# An antibody Fv against the helical face of BolA

The binder covered a mostly helical surface on the BolA protein from Rhodobacterales: a helix near the N terminus, the loops at either end of it, and helical segments from later in the chain. Every structure and binding effect here was computed by a predictive model, and none was measured.

Target sequence: MGRKMDRAAEIRATLERSFDAQFLEVVDESAQHNGHAGAPDGGQSHFRVRIRAPELSAMSRINRHRAIHGAIGSDLMGKIHALAIEVDA

Starting Fv: VH: EVQLVQSGAEVKKPGESLKISCKGSGYSFEGYHIGWVRQMPGKGLEWMGIILPLVGLARYSPSFQGQVTISADKSITTAYLQWSSLKASDTAMYYCARTKLYYDEGDIDLWGQGTLVTVSS VL: DIVMTQTPLSSPVTLGQPASISCRSSQSVRLDEDTSLLSWLQQRPGQPPRLLIYEASNRFSGVPDRFSGSGAGTDFTLKISRVEAEDVGVYYCMQVLLVPNTFGGGTKVEIK

Predicted starting complex, target first:
Amino acid sequence: MGRKMDRAAEIRATLERSFDAQFLEVVDESAQHNGHAGAPDGGQSHFRVRIRAPELSAMSRINRHRAIHGAIGSDLMGKIHALAIEVDA
Amino acid sequence: EVQLVQSGAEVKKPGESLKISCKGSGYSFEGYHIGWVRQMPGKGLEWMGIILPLVGLARYSPSFQGQVTISADKSITTAYLQWSSLKASDTAMYYCARTKLYYDEGDIDLWGQGTLVTVSS
Amino acid sequence: DIVMTQTPLSSPVTLGQPASISCRSSQSVRLDEDTSLLSWLQQRPGQPPRLLIYEASNRFSGVPDRFSGSGAGTDFTLKISRVEAEDVGVYYCMQVLLVPNTFGGGTKVEIK
């Protein structure tokens, strides 16, 4: 509550710290989900990530999701409602 | 107690290999990045690279890419810095440090005591 | 790479007087409109570095209130309101926005 940090920027920073991203897009899609049960106050609840990185390309789909969730971390993941992940080959 | 404890000082010859360690305790080790920092005698701090033990992927400063290997073993809560062939110019103090992005608590808030590496004939 | 430039290189200070250290980055270190990922570290003689200030202006736990940080974007300042003998050491700014993270060259604070 007392922090003003942009969650999309936080997600971008954690992923750039963990992967050598050739492409990284983080989009706050919270406005598209207004009125959904469980949406946090003030938005910033639904995000989409599109990333291309050599490390991720070599992984299975399950391992890509595990790696991305691990890089974001449980604290930040706990503050968002939904995360859609697209890994470009 | 939350701490990073590094392996002891090393005296090596050029061409030898070396792996120094940084053991974390008192916190959830695998979920925080560990960075490595070099300080040459009488000089400032140089960022070498970073690893997230949960993922196991390291990122390097261009100056250190291909010169060292950063790794981690989350089962024993330890990060490593490794050289395959030491040079005299590798003589320095090496620090590990915990880095995190959840800023209510600080961002590079825990430092190891340092490992002095001396490389000489 | 973001180049961090500190001034002065050396800051001799009379006990009880203020010290001011400047750090300038070659490009913005803003995470967002309100947050700059700039930290200040203190390294006392013979010791590892320790965190003083994070996010440009937030004092880390246990750091005395005579230390304050200010600035945003590319231009930052660390101030010590009244220098004490225990404040002798080298101070570094560090940006933690982009990989590689980068340090300023350091500012030595000493008692004259």

Numbering runs sequentially along each chain rather than by an antibody scheme. Binder residues carry VH or VL, and residues without a chain label belong to the target.

In the starting model, R17 lay against VH H33, VH I50 and VL V99. CDR-H2 spread from F19 and D20 to A67, G70 and A71, while CDR-H3 and CDR-L1 reached toward M5. This design was the first reference, and each variant was compared with the best design up to that point.

## CDR-H3 and CDR-H1 along the first helix

Together, VH Y102->F and VH D104->S were predicted to improve binding. The tyrosine had made no steady contact, whereas the phenylalanine settled against E10, A13 and T14. Removing the hydroxyl may have let the ring lie on the nonpolar parts of those side chains. At VH 104, a glancing contact with R3 gave way to one with D75. VH T99 also gained a hydrogen bond to R17, while VL V96 lost its backbone bond to that residue and VH L101 left T14. This comparison could not divide the credit, and both mutations went into the new reference.

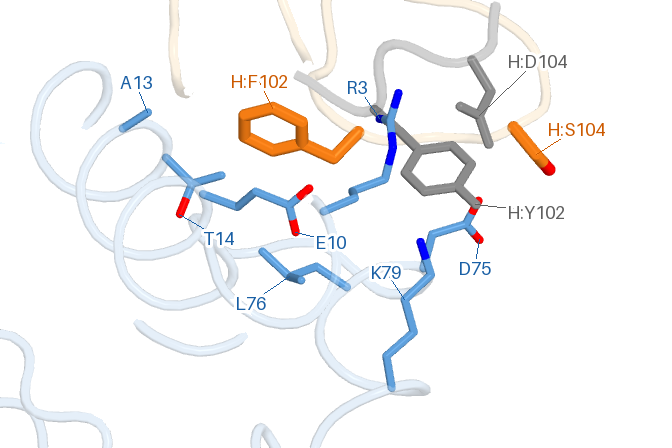
VH Y102->F and VH D104->S near E10, A13, T14 and D75, with old side chains in gray, new ones in orange and target residues in blue. The close-ups each come from a single predicted structure, whose polar contacts are dashed; the discussion ignores those that don't recur across predictions.

VH H33->F was predicted to weaken binding severely. The histidine had rested against R17 and hydrogen bonded to S18, but with phenylalanine the complex could not be placed reliably. Phenylalanine keeps a flat ring without the polar nitrogens, so losing the bond to S18 was a plausible cause.

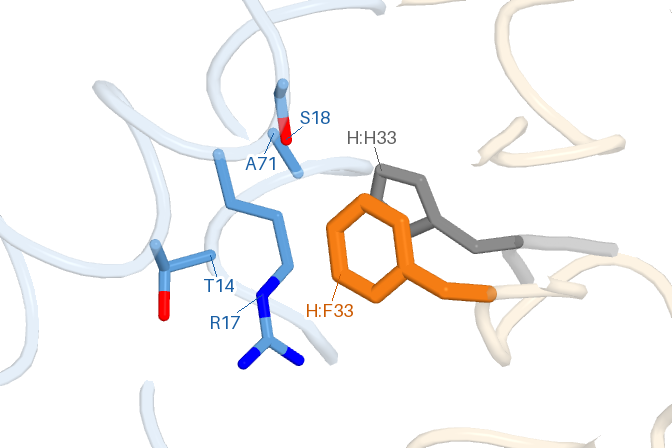
VH H33->F beside T14, R17, S18 and A71.

## The CDR-H2 tip

With VH L54->W, predicted binding was essentially unchanged. Leucine had sat against G70, and the larger tryptophan only grazed R66 and G70. Elsewhere, VH K100 gained a salt bridge with D75 and VH F102 lost contact with T14. This edge seemed to have room for bulk without rewarding it, and the reference kept leucine.

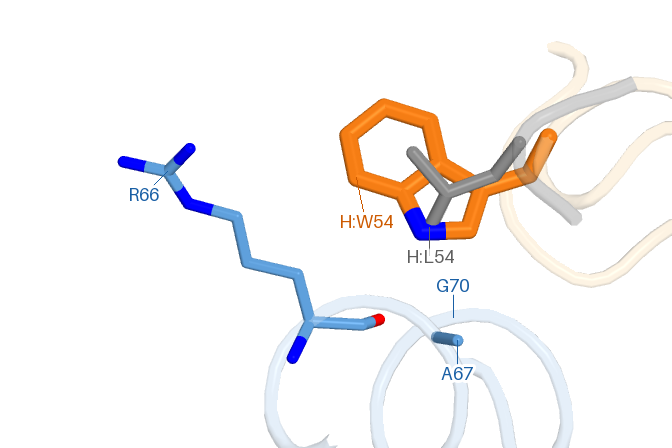
VH L54->W near R66, A67 and G70.

## CDR-H3 and CDR-L1

The reversion VH F102->Y sharply reduced predicted binding. The packing against E10, A13 and T14 gave way to an uncertain binding geometry. Because VH S104 remained, this variant isolated the importance of phenylalanine in the earlier pair. A hydroxyl is costly to bury without a partner, which may explain why so small a change mattered.

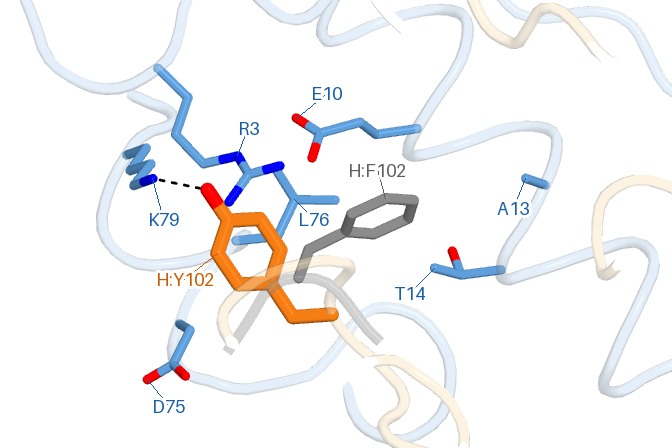
VH F102->Y among E10, A13, T14, D75 and L76.

VH K100->E was predicted to be very harmful. Lysine had only brushed R17, and the glutamate variant yielded no dependable structure, so the contacts did not explain the loss. Repulsion was one possibility, since the mutation added negative charge to an already acidic loop near D75.

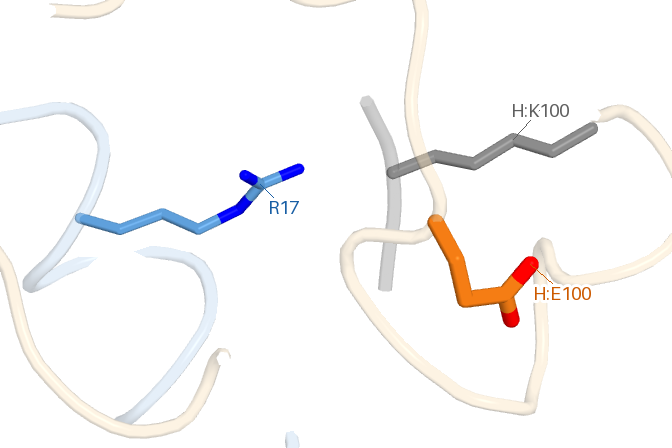
VH K100->E near R17, with the variant overlaid on the reference pose.

In the light chain, VL L31->Y was predicted to impair binding greatly. Leucine had fitted against A9 and E10 at the start of the helix, and no trustworthy arrangement emerged with tyrosine. A long, rigid ring may have been too much for a spot that suited a compact aliphatic side chain.

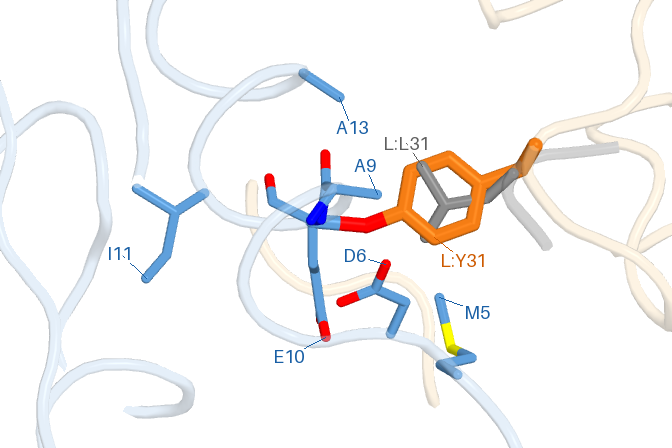
VL L31->Y beside M5, D6, A9 and E10.

## The heavy chain around R17

Combining VH H33->F with VH F102->R reduced predicted binding. VH F33 still lay against R17 but made no hydrogen bond to S18. VH R102 left A13 and T14, formed a salt bridge with E10 and reached D75 and L76, which brought it close to the like charge of K79. R17 lost its contacts with VH T99 and VH L101 but gained a bond to the backbone of VH K100. The penalty was smaller than for VH H33->F alone, so the arginine may have compensated in part, though it was never tested by itself.

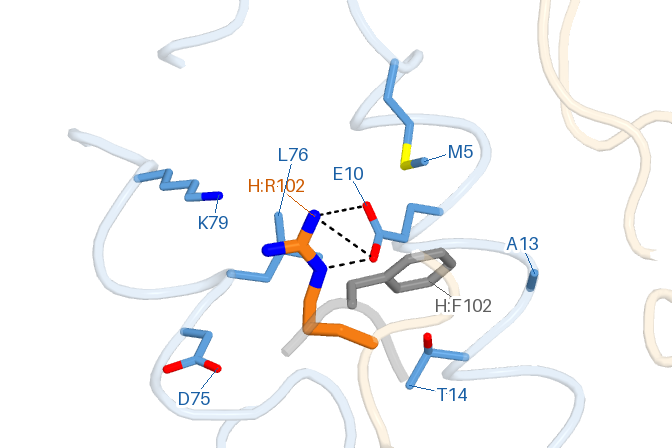
VH F102->R among E10, A13, T14, D75, L76 and K79.

VH R59->K was predicted to be harmless. Lysine preserved the hydrogen bonds to the backbone of E16 and F19, while its packing moved from F19 and D20 to R17. Backbone carbonyls at the end of a helix are good partners for a long, positive donor, and either residue apparently served. Arginine stayed in the reference.

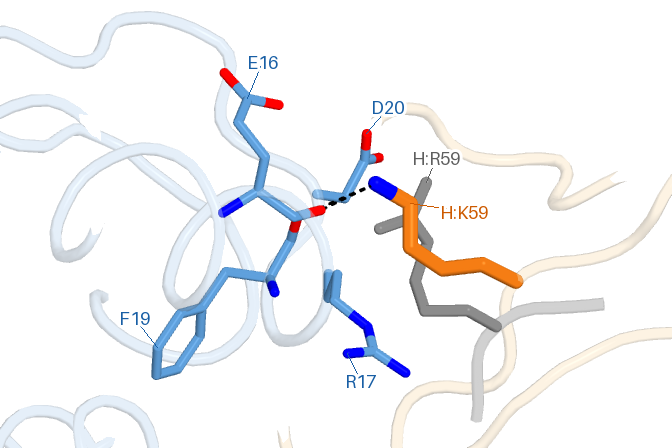
VH R59->K beside E16, R17, F19 and D20.

Next door, VH A58->T was predicted to strengthen binding substantially. Neither alanine nor threonine made steady contact with the target, so the effect appeared indirect. VH L52 picked up G70, VH R59 picked up S18 and VH L101 regained T14, while VH V55 lost F19. The beta-branched threonine might have steadied the strand supporting CDR-H2, although the contacts could not establish that. This variant became the reference.

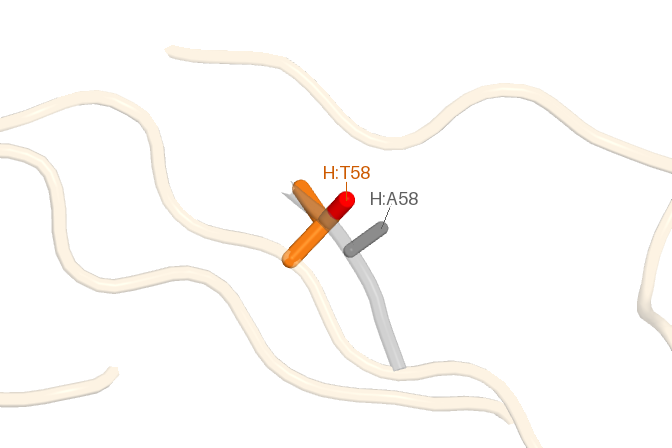
VH A58->T, with no target residue close enough to be drawn.

Repeated on this background, VH H33->F greatly reduced predicted binding. Histidine had still been touching R17 and bonding to S18, and without it the docking was uncertain. The gain from VH T58 evidently did not make it dispensable.

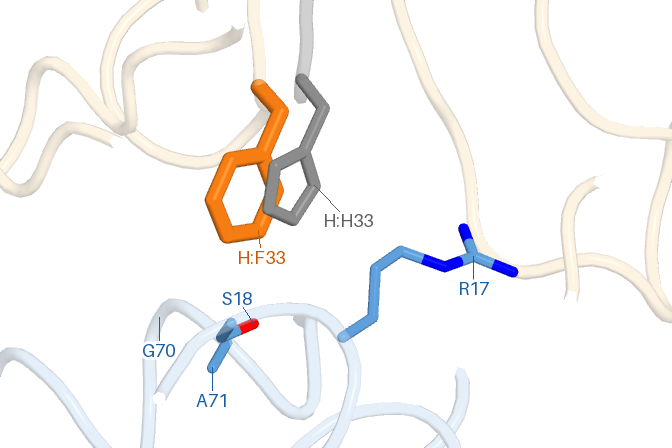
VH H33->F near R17, S18, G70 and A71.

VH F102->Y, also repeated, was predicted to weaken binding, though less drastically than before. Phenylalanine now covered M5, E10, A13 and T14, whereas tyrosine kept only E10 of these and touched L76. VH Y103 lost its contacts with S74 and D75, and a new salt bridge from VH D107 to R17 was not enough to compensate. The shift fitted the idea that the hydroxyl drew the ring off its seat on the helix.

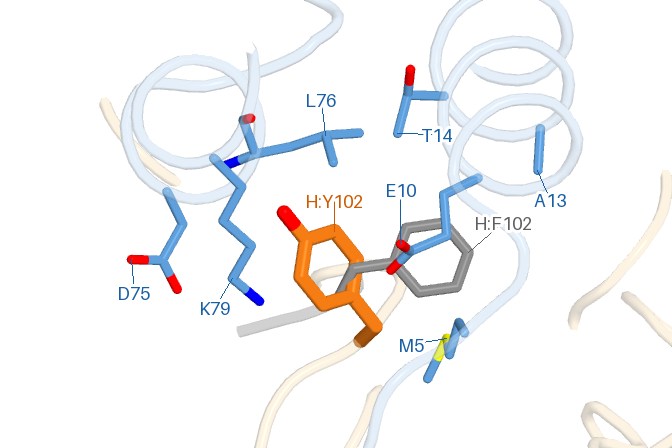
VH F102->Y with M5, E10, A13, T14 and L76.

VH H33->Y was predicted to be highly damaging. No reliable complex was obtained to show what replaced the histidine's contacts with R17 and S18. Tyrosine can hydrogen bond, but its hydroxyl lies much farther from the backbone than histidine's nitrogens, perhaps too far to meet S18.

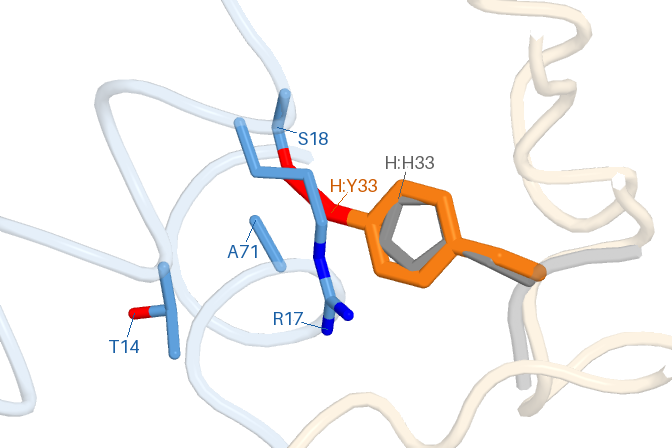
VH H33->Y beside T14, R17, S18 and A71.

With VH H33->E, predicted binding fell steeply. An acid might seem a natural partner for R17, yet the variant had no well-defined binding mode. Taken together, the replacements suggested that this site needed both a compact ring against R17 and a polar atom positioned for S18.

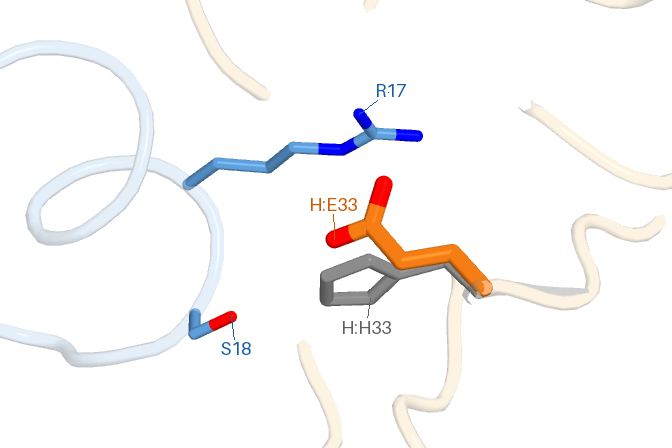
VH H33->E near R17 and S18, with the variant overlaid on the reference pose.

VH L101->W was predicted to impair binding severely. Leucine had spanned A13, T14 and R17, but tryptophan held only R17. The branched leucine probably nestled between neighboring helical turns in a way the broad indole could not.

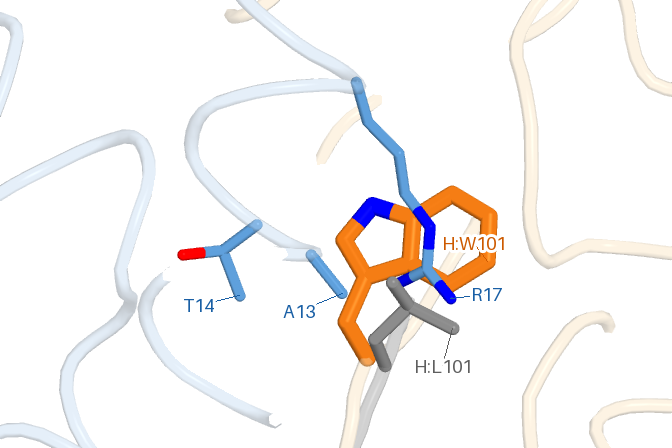
VH L101->W alongside A13, T14 and R17.

For VH R59->I, the prediction was a large reduction in binding. Arginine had bonded to the backbone of E16 and F19 and lain along S18, F19 and D20, while the isoleucine variant could not be docked with confidence. Since lysine had been tolerated, the likely deficit was the reach and hydrogen bonding of a long, positive side chain.

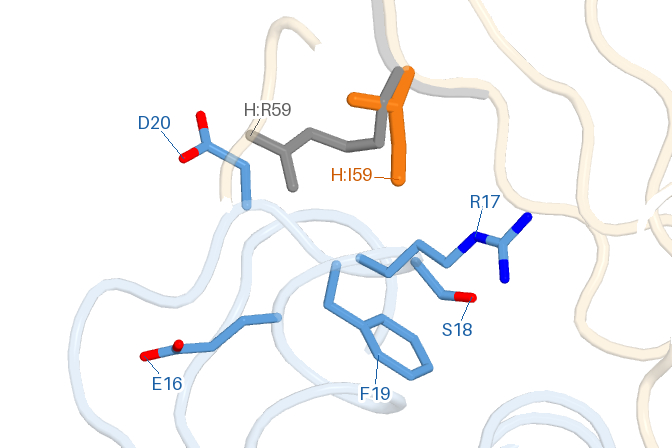
VH R59->I near E16, S18, F19 and D20, with the variant overlaid on the reference pose.

VH F102->W was predicted to weaken binding greatly. Tryptophan retained A13 and T14 but traded M5 and E10 for R17, and the adjacent VH L101 lost A13. New contacts from VH Y103 to L76 and from VH D107 to R17 did not rescue it. The larger ring seemed to sit farther along the helix and crowd its neighbor, implying that size mattered here as well as polarity.

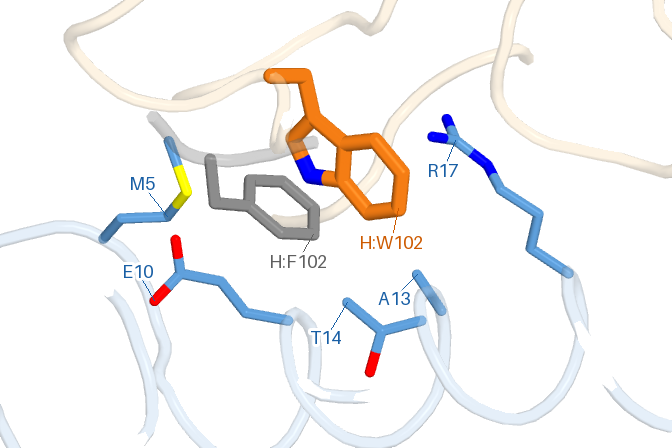
VH F102->W with M5, E10, A13, T14 and R17.

VH K100->V improved predicted binding. Valine, like lysine, only skimmed R17, so the contact changes lay elsewhere. VH S104 gained a hydrogen bond to D75, VH R59 bonded to the backbone of R17 and VH L57 met S18, while VH L52 left A71 and VH Y103 left S74 and D75. Given the glutamate result, simply removing the positive charge was an unlikely explanation. A small, neutral, beta-branched residue may instead have shaped the loop favorably. The mutation was carried into the reference.

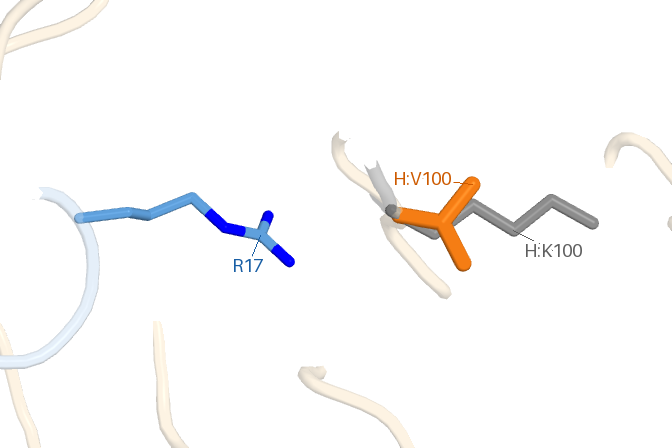
VH K100->V near R17.

## CDR-L1 at the N-terminal loop

VL D32->A left predicted binding about the same. Aspartate had hydrogen bonded to the backbone of D6, which alanine scarcely reached, and VL L31 gained contact with A13. A bond at the rim competes with water and may have been worth little. The reference retained aspartate.

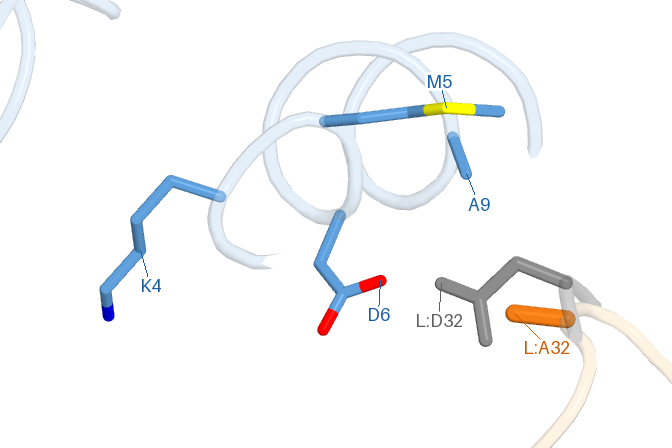
VL D32->A beside K4, M5, D6 and A9.

## The interface as a whole

The best design carried VH A58->T, VH K100->V, VH Y102->F and VH D104->S. Its predicted binding was greatly improved over the start, and its interface was modelled with confidence, although VH D107 sat near the like charge of D75.

Final Fv: VH: EVQLVQSGAEVKKPGESLKISCKGSGYSFEGYHIGWVRQMPGKGLEWMGIILPLVGLTRYSPSFQGQVTISADKSITTAYLQWSSLKASDTAMYYCARTVLFYSEGDIDLWGQGTLVTVSS VL: DIVMTQTPLSSPVTLGQPASISCRSSQSVRLDEDTSLLSWLQQRPGQPPRLLIYEASNRFSGVPDRFSGSGAGTDFTLKISRVEAEDVGVYYCMQVLLVPNTFGGGTKVEIK

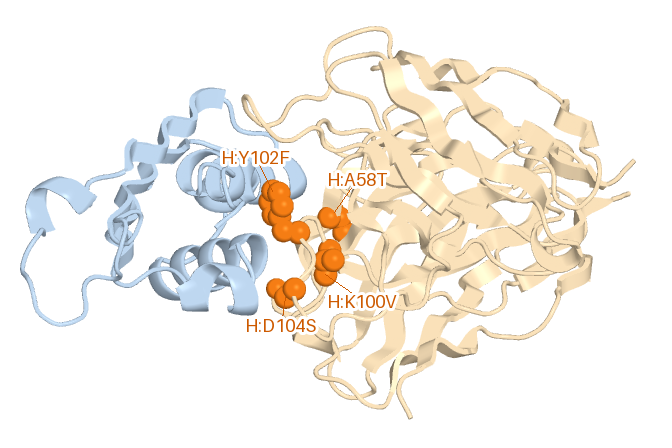
The whole final complex, with the target in pale blue, the binder in pale orange and side chains that differ from the start as orange spheres.

The predictions favored a binder that fitted the first helix closely and surrounded R17. That meant histidine at VH 33 for R17 and S18, leucine at VH 101 across A13, T14 and R17, and phenylalanine at VH 102 over M5, E10, A13 and T14. Leucine at VL 31 suited the start of the helix, and a long, positive donor at VH 59, arginine or lysine, suited the backbone at its end. Behind these contacts, threonine at VH 58 and valine at VH 100 were predicted to help, apparently indirectly. Serine at VH 104 offered a hydrogen bond to D75, though its own contribution was not established.

VH 54 and VL 32 each tolerated the one replacement tried. The changes to avoid, by these predictions, were larger rings at VH 33, VH 101, VH 102 and VL 31, a hydroxyl on the VH 102 ring, glutamate at VH 33 or VH 100, and a short hydrophobic side chain at VH 59.